# A minibinder against a bacterial DUF433 domain-containing protein

## The target surface

The binder covered a patch of helices and loops on a bacterial DUF433 domain-containing protein. The helices presented alanines, larger nonpolar side chains and an aspartate, while the loops offered exposed backbone, a tyrosine and charges of both signs. All structures and binding outcomes here came from a computational model, and none was measured at the bench.

Target sequence, possibly a single domain of the protein: MYITDYITIDPNICHGKPCFKGTRIMVYLVLEMLAAGETPDDVIAAYPDLTKDAIAAALLFAAKTTAVSEREVPFAQPLHASVSR

Starting binder, 94 residues: PPRYVRVSRRRLSRLMERTMERSADYYLRRRRRRRLSERSKRRLLEIAVQNIQTRLGVDIEFEDGEDDEYEYSDEMMRLFERILRRLARRARRQ

The predicted pose of the binder on its target:
């Protein structure tokens, strides 16, 4: 699975926040739904443009981004993405 | 900066209603709630906005709230709540 098949980062889409490719749906909001106990089926009911593969790509994206070296980036607060203007 | 598109009140209302139809009906039926908490309403609004943005191909500008909260205009909130009430009434008839 290639994350770039499902997730895009474009400064002209959602202020450069990671979004699902072909949409303006921010990845972090879907991850928050999952963290709150929503199922992938709940997510797709809310966002019909998404697929289970896209949701899996979001989880893989989060896993890869949280695997950064502690030597390069100190642990910072807050842990969630903010909306940029 | 993101591009903005002028959307008529009538078109915005129609888009919100269509995008909310599946998600609001799903949440209202599954949770067996006559009323949604303020957090659930905010989540449904965020979902509707993102679906509308996807359909229109542009971002919709958010009004900043205090800290990390978003604040929508009173007019948009009134429209959202009218649509939510209509969908809730429809779900009860089913």
């Amino acid at each position: 699975m290639y994350i770039t098949d499902y997730i895009t980062i474009d400064p002209n889409i959602c202020h450069g926040k990671p979004c699902f490719k072909g949409t303006r749906i921010m990845v972090y909001l879907v991850l928050e739904m999952l963290a709150a106990g929503e199922t992938p089926d709940d997510v797709i009911a809310a966002y019909p443009d998404l697929t289970k593969d896209a949701i899996a790509a979001a989880l893989l994206f989060a896993a890869k981004t949280t695997a950064v070296s502690e030597r390069e980036v100190p642990f910072a607060q807050p842990l969630h993405a903010s909306v940029s203007r | 900066p993101p591009r903005y598109v002028r959307v008529s009140r009538r078109r915005l209302s129609r888009l919100m209603e269509r995008t909310m139809e599946r998600s609001a009906d799903y949440y209202l039926r599954r949770r067996r709630r006559r009323r949604l908490s303020e957090r659930s309403k905010r989540r449904l609004l965020e979902i509707a906005v993102q679906n509308i943005q996807t359909r229109l191909g542009v971002d919709i500008e958010f009004e900043d709230g205090e800290d990390d909260e978003y604040e929508y205009s009173d007019e948009m909130m009134r429209l959202f709540e009218r649509i939510l009430r209509r969908l809730a009434r429809r779900a009860r008839r089913q």

At the start, binder helix 1 lay against target Glu38, Asp42, Ala45, Ala46 and Pro48. Helix 2 ran from target Ala46 and Tyr47 to the loop spanning Thr23 to Met26, and binder Gly57 and Asp59 met target Arg24. Each step made one or more swaps in the baseline, the best binder up to that point.

## Helix 3 and the edge of helix 1

Step 1 changed arginine 82 to glutamate and isoleucine 83 to alanine, and predicted affinity rose. Neither helix 3 position held a steady target contact before or after. Elsewhere, binder Arg43, Gln50 and Asn51 gained packing against target Met33, Leu29 and Tyr47, respectively, suggesting an indirect effect. Both swaps entered the baseline, their separate contributions unknown.

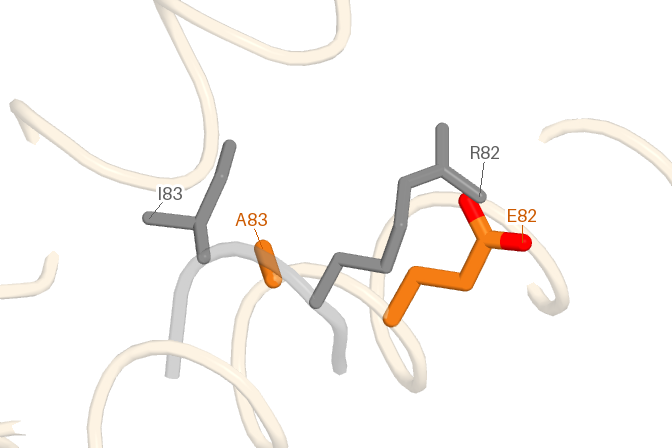
Arginine 82 to glutamate and isoleucine 83 to alanine, with old side chains gray and new ones orange; target residues, blue in the close-ups, are too distant to appear here. The close-ups each come from a single predicted structure, whose polar contacts are dashed; only those that persist from model to model count as bonds in the text.

Step 2, arginine 22 to phenylalanine, was predicted to be severely damaging and was dropped. The helix 1 arginine had only grazed target Ala45 and Pro48, yet the variant could not be placed reliably on the target. Such light contacts did not explain so large a loss.

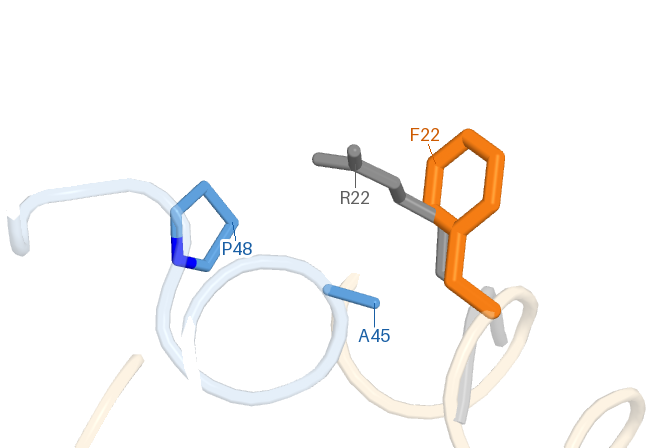
Arginine 22 to phenylalanine, with target Ala45 and Pro48.

## Around target Arg24

In step 3, glycine 57 to asparagine was predicted to be advantageous. The loop glycine had hydrogen-bonded to target Arg24 through its backbone, whereas asparagine could do so with its side chain. An amide oxygen suits arginine's hydrogen-bond donors, which may explain the gain. Asn57 was carried forward.

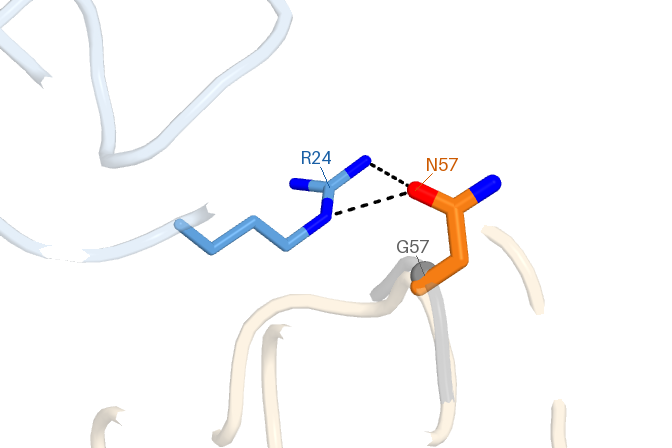
Glycine 57 to asparagine, with target Arg24.

Step 4 combined asparagine 57 to lysine with aspartate 59 to phenylalanine, and predicted affinity fell steeply. Binder Asn57 had bonded to target Arg24, while Asp59, on strand 2, had made a salt bridge to that arginine and a hydrogen bond to the backbone of target Cys14. The variant had no dependable binding position and was discarded. Adding a positive charge and removing a negative one beside an arginine was a plausible cause.

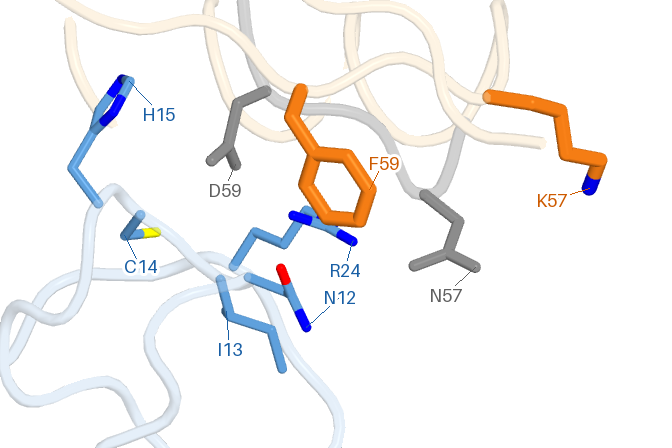
Asparagine 57 to lysine and aspartate 59 to phenylalanine, overlaid on the earlier pose, with target Asn12, Ile13, Cys14, His15 and Arg24.

Serine 23 to methionine and threonine 54 to valine, in step 5, were predicted to be highly damaging. Binder Ser23 had only brushed target Ala46, but Thr54 on helix 2 had rested against target Thr23 and hydrogen-bonded to the Arg24 backbone. No convincing complex emerged, and the baseline stood. Valine has threonine's shape without its hydroxyl, so that bond may have mattered, although the bulkier methionine could also have been responsible.

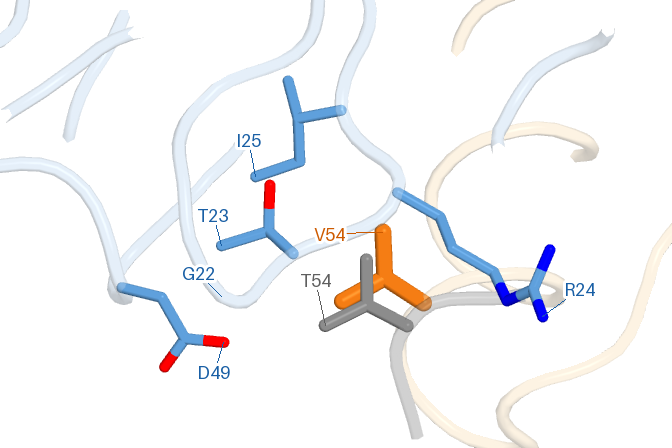
Threonine 54 to valine, with target Gly22, Thr23, Arg24, Ile25 and Asp49.

Step 6 changed lysine 41 to arginine and asparagine 57 to glycine, and predicted affinity fell. Position 41 on helix 2 had no lasting target contact with either residue, while Gly57 returned to a backbone bond with target Arg24. Binder Arg30 gained a salt bridge to target Asp42, but binder Gln50 and Asn51 lost their packing on target Leu29 and Tyr47. Given step 3, losing the asparagine was the likelier cause. Neither swap was kept.

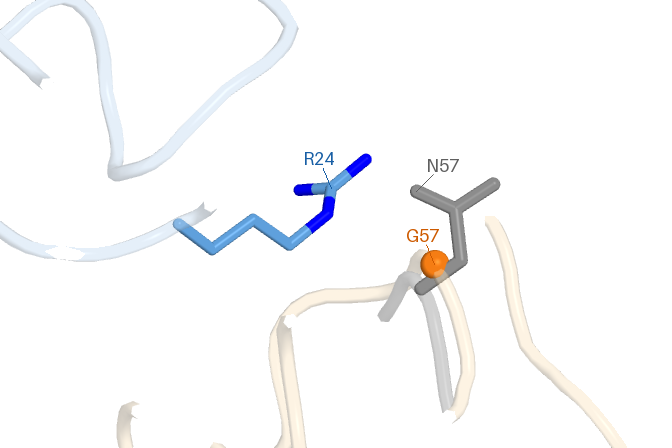
Asparagine 57 to glycine, with target Arg24.

## Helices 1 and 2 and the flanking loops

Step 7, tyrosine 26 to serine with arginine 43 to lysine, was predicted to be tolerated, and the baseline stayed as it was. On helix 1, tyrosine and serine alike only skimmed target Asp42. On helix 2, lysine preserved the salt bridge to target Glu38 but lost arginine's packing against target Met33. The conserved charge and the tyrosine's small role in this baseline probably limited the effect.

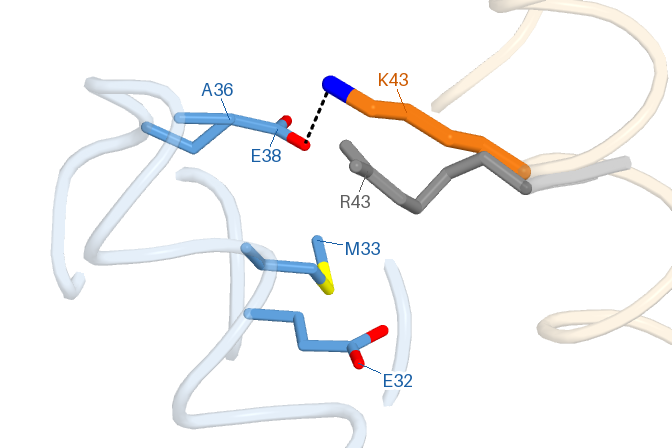
Arginine 43 to lysine, with target Glu32, Met33, Ala36 and Glu38.

With alanine 48 to valine in step 8, predicted affinity rose, and the swap was kept. Neither residue at this helix 2 position steadily touched the target, but the interface shifted. Binder Arg22 gained packing on target Pro48 and a salt bridge to Asp49, and binder Ser23 bonded to the target's Ala45 backbone. Binder Tyr27 and Arg43 let go of target Glu38, and Arg43 also left target Met33. The larger side chain may have altered how the binder's helices sat together.

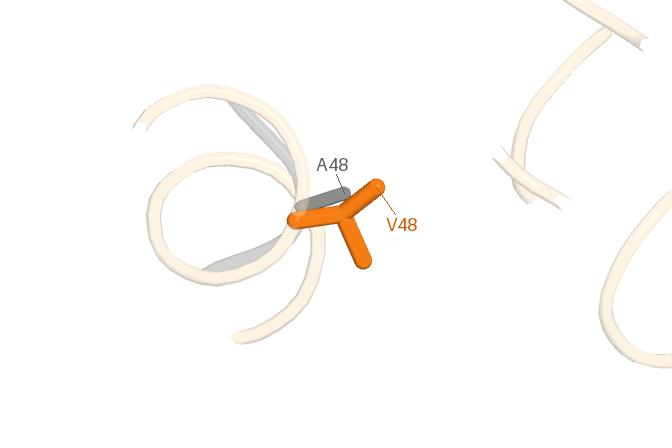
Alanine 48 to valine, with no target residue near enough to draw.

Step 9 brought together serine 23 to methionine, arginine 43 to tryptophan and threonine 54 to isoleucine, and predicted affinity fell sharply. The swaps removed hydroxyls that had bonded to the target backbone at Ala45 and Arg24, along with a charge now paired with target Glu32. The model could not settle on a complex, and the set was rejected. As in step 5, nonpolar groups had replaced small polar ones, but no single swap could be blamed.

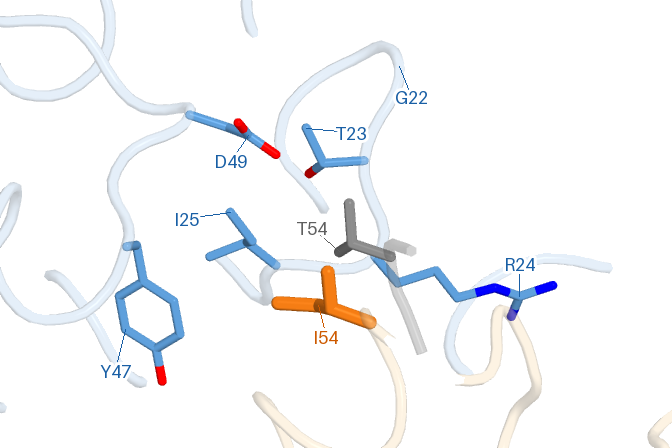
Threonine 54 to isoleucine, with target Gly22 to Ile25, Tyr47 and Asp49.

Arginine 30 to phenylalanine and asparagine 57 to aspartate, in step 10, left predicted affinity about level and were not adopted. Position 30 on helix 1 lost its salt bridges to target Glu38 and Asp42. Binder Asp57 kept the backbone bond to target Arg24 and replaced the side-chain hydrogen bond with a salt bridge. A loss and a gain may have cancelled, or both may have been small.

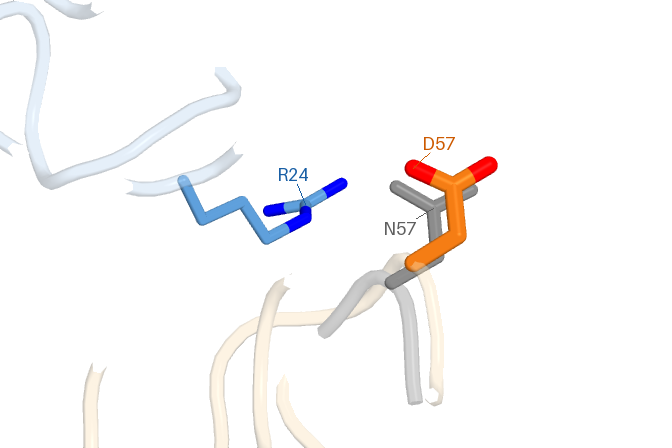
Asparagine 57 to aspartate, with target Arg24.

Step 11 paired glutamate 46 to arginine with tyrosine 70 to leucine and was predicted to be tolerated. On helix 2, arginine lay against target Leu29, which glutamate had hardly reached. The loop tyrosine had packed against target His15 and Lys17, whereas leucine only grazed target Met26. Binder Arg29 also lost a salt bridge to target Asp42. The trade appeared even, and the baseline was unchanged.

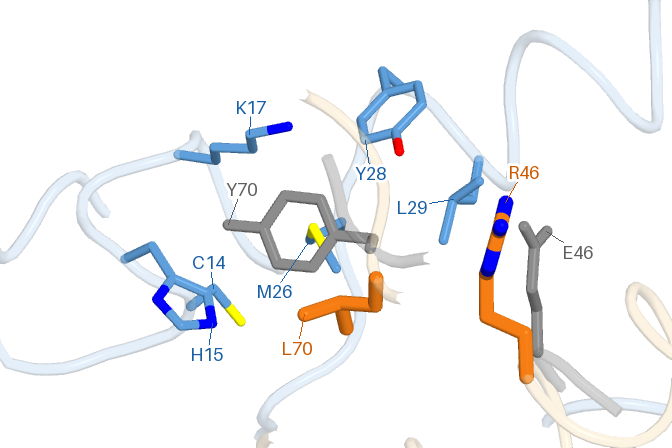
Glutamate 46 to arginine and tyrosine 70 to leucine, with target residues including His15, Lys17, Met26 and Leu29.

In step 12, glutamine 50 to arginine with asparagine 57 to glycine was predicted to be advantageous. Binder Gln50 on helix 2 had touched target Ile25 and bonded to the Met26 backbone. Arginine bonded to the target's Arg24 backbone instead and stretched across Ile25, Met26 and Leu29. Binder Gly57 retained only the backbone bond to target Arg24.

Binder Glu46 also gained packing on target Leu29, while binder Ile47, Asp59 and Tyr70 lost contacts with target Met33, Cys14 and Lys17, respectively. Because glycine had fared worse than asparagine earlier, arginine's long, partly nonpolar side chain was the likelier source of the gain, though it was never tested alone. Both swaps joined the baseline.

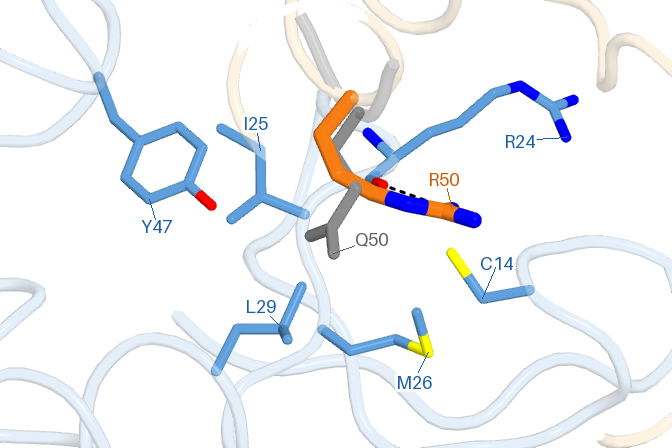
Glutamine 50 to arginine, with target Cys14, Arg24, Ile25, Met26, Leu29 and Tyr47.

## Behind the contact face

Step 13 changed methionine 76 to glutamate, and predicted affinity fell heavily. This helix 3 methionine had no steady target contact, yet the variant lacked a reliable placement and was dropped. The contacts offered no explanation, though the new charge may have disturbed the binder's own packing.

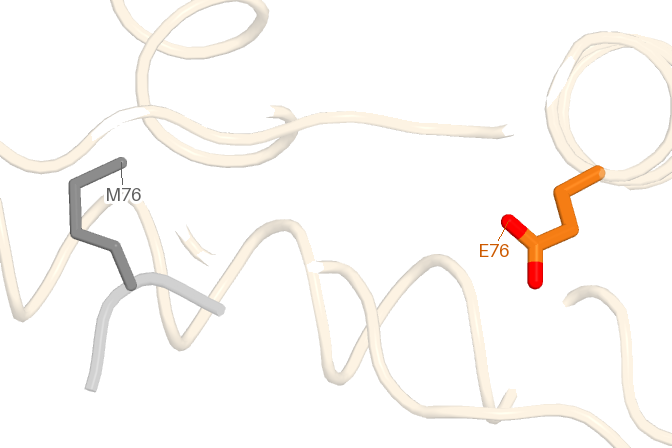
Methionine 76 to glutamate, overlaid on the earlier pose, with no target residue near enough to draw.

Step 14 changed serine 40 to glutamate, valine 49 to isoleucine and aspartate 64 to glycine, and predicted affinity rose. Positions 40 and 49 lay on helix 2 and position 64 in a loop. None engaged the target steadily before or after, so the contacts left the gain unexplained. All three were carried forward.

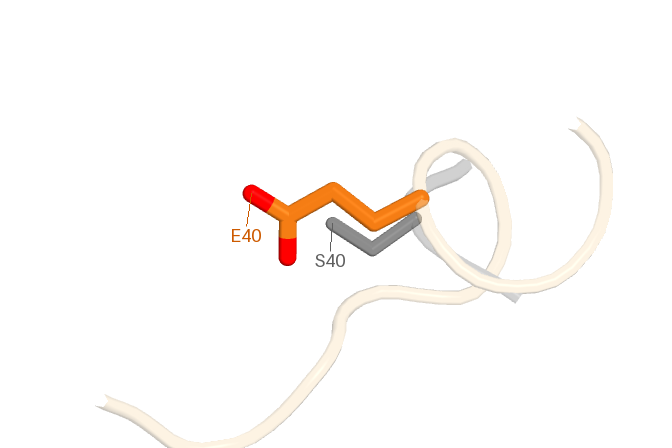
Serine 40 to glutamate, with no target residue near enough to draw.

## The target-facing sides of helices 1 and 2

Arginine 3 to valine with tyrosine 26 to isoleucine, in step 15, was predicted to be strongly damaging and was rejected. Binder Tyr26 by now lay against target Met33, Glu38, Asp42, Ala45 and Ala46 and hydrogen-bonded to Glu38, whereas isoleucine reached only Ala45. Loop position 3 went from no steady contact to brushing target Asn12.

Binder Ser23 traded its bond to target Ala45 for packing on Pro48, binder Arg30 switched from target Glu38 to Asp42, and binder Tyr27 bonded to target Glu38. Losing the tyrosine's ring and hydroxyl probably cost more than in step 7 because the residue was now far more engaged, although the swap was not isolated.

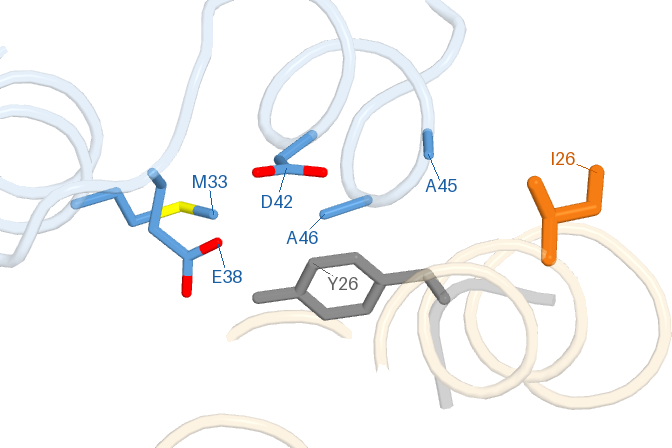
Tyrosine 26 to isoleucine, with target Met33, Glu38, Asp42, Ala45 and Ala46.

After glutamine 53 to tryptophan in step 16, predicted affinity fell a long way. The helix 2 glutamine had rested against target Arg24, and the variant gave no trustworthy complex. The large ring may not have fitted beside that arginine, and the swap was discarded.

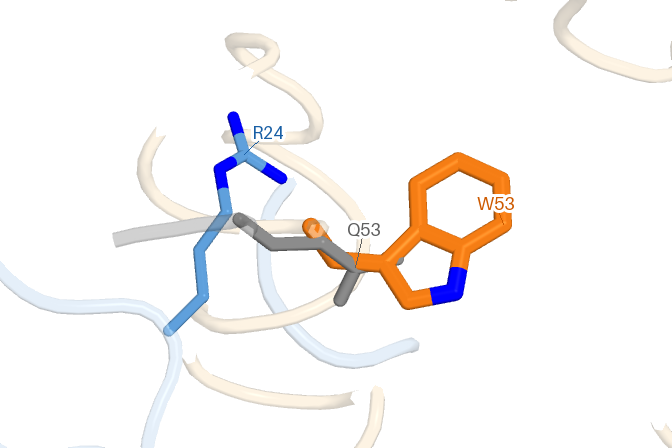
Glutamine 53 to tryptophan, overlaid on the earlier pose, with target Arg24.

## The whole interface

The best design was the baseline from step 14, with a confidently modelled interface and predicted affinity far above that of the start. It differed from the starting binder by Glu40, Val48, Ile49, Arg50, Gly64, Glu82 and Ala83.

Final binder: PPRYVRVSRRRLSRLMERTMERSADYYLRRRRRRRLSEREKRRLLEIVIRNIQTRLGVDIEFEGGEDDEYEYSDEMMRLFEEALRRLARRARRQ

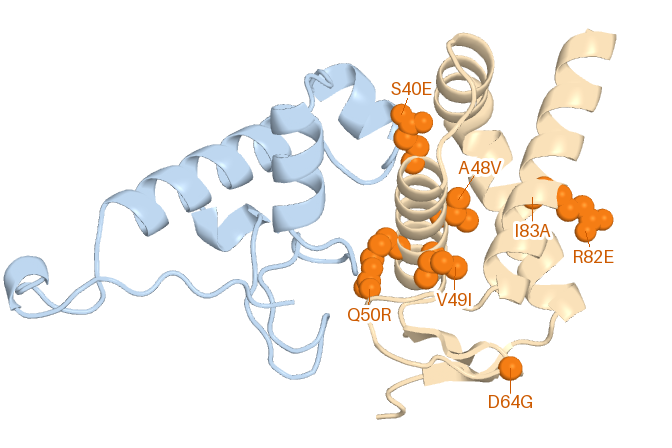
The final complex, with the target pale blue, the binder pale orange and side chains that differ from the start as orange spheres.

The predictions favored a binder that combined hydrogen bonds to the target's backbone with packing on nearby side chains. On helix 2, this meant a long arginine at 50 across target Ile25, Met26 and Leu29, a nonpolar Ile47 against target Ala46 and Tyr47, and small polar residues, Asn51 and Thr54, at the target backbone. On helix 1, it meant a small hydroxyl at 23 and, in the final arrangement, a tyrosine at 26 reaching target Glu38. Around target Arg24, the predictions favored binder Gln53, an acidic residue at 59 and a hydrogen-bond acceptor at 57, where asparagine beat glycine when tested alone. Away from the contact face, they preferred valine to alanine at 48.

They disfavored phenylalanine at binder position 22, tryptophan at 53 and glutamate at 76. On the evidence of combined swaps, they also argued against making both 23 and 54 nonpolar, replacing a well-seated Tyr26, or putting lysine and phenylalanine in place of the polar partners of target Arg24.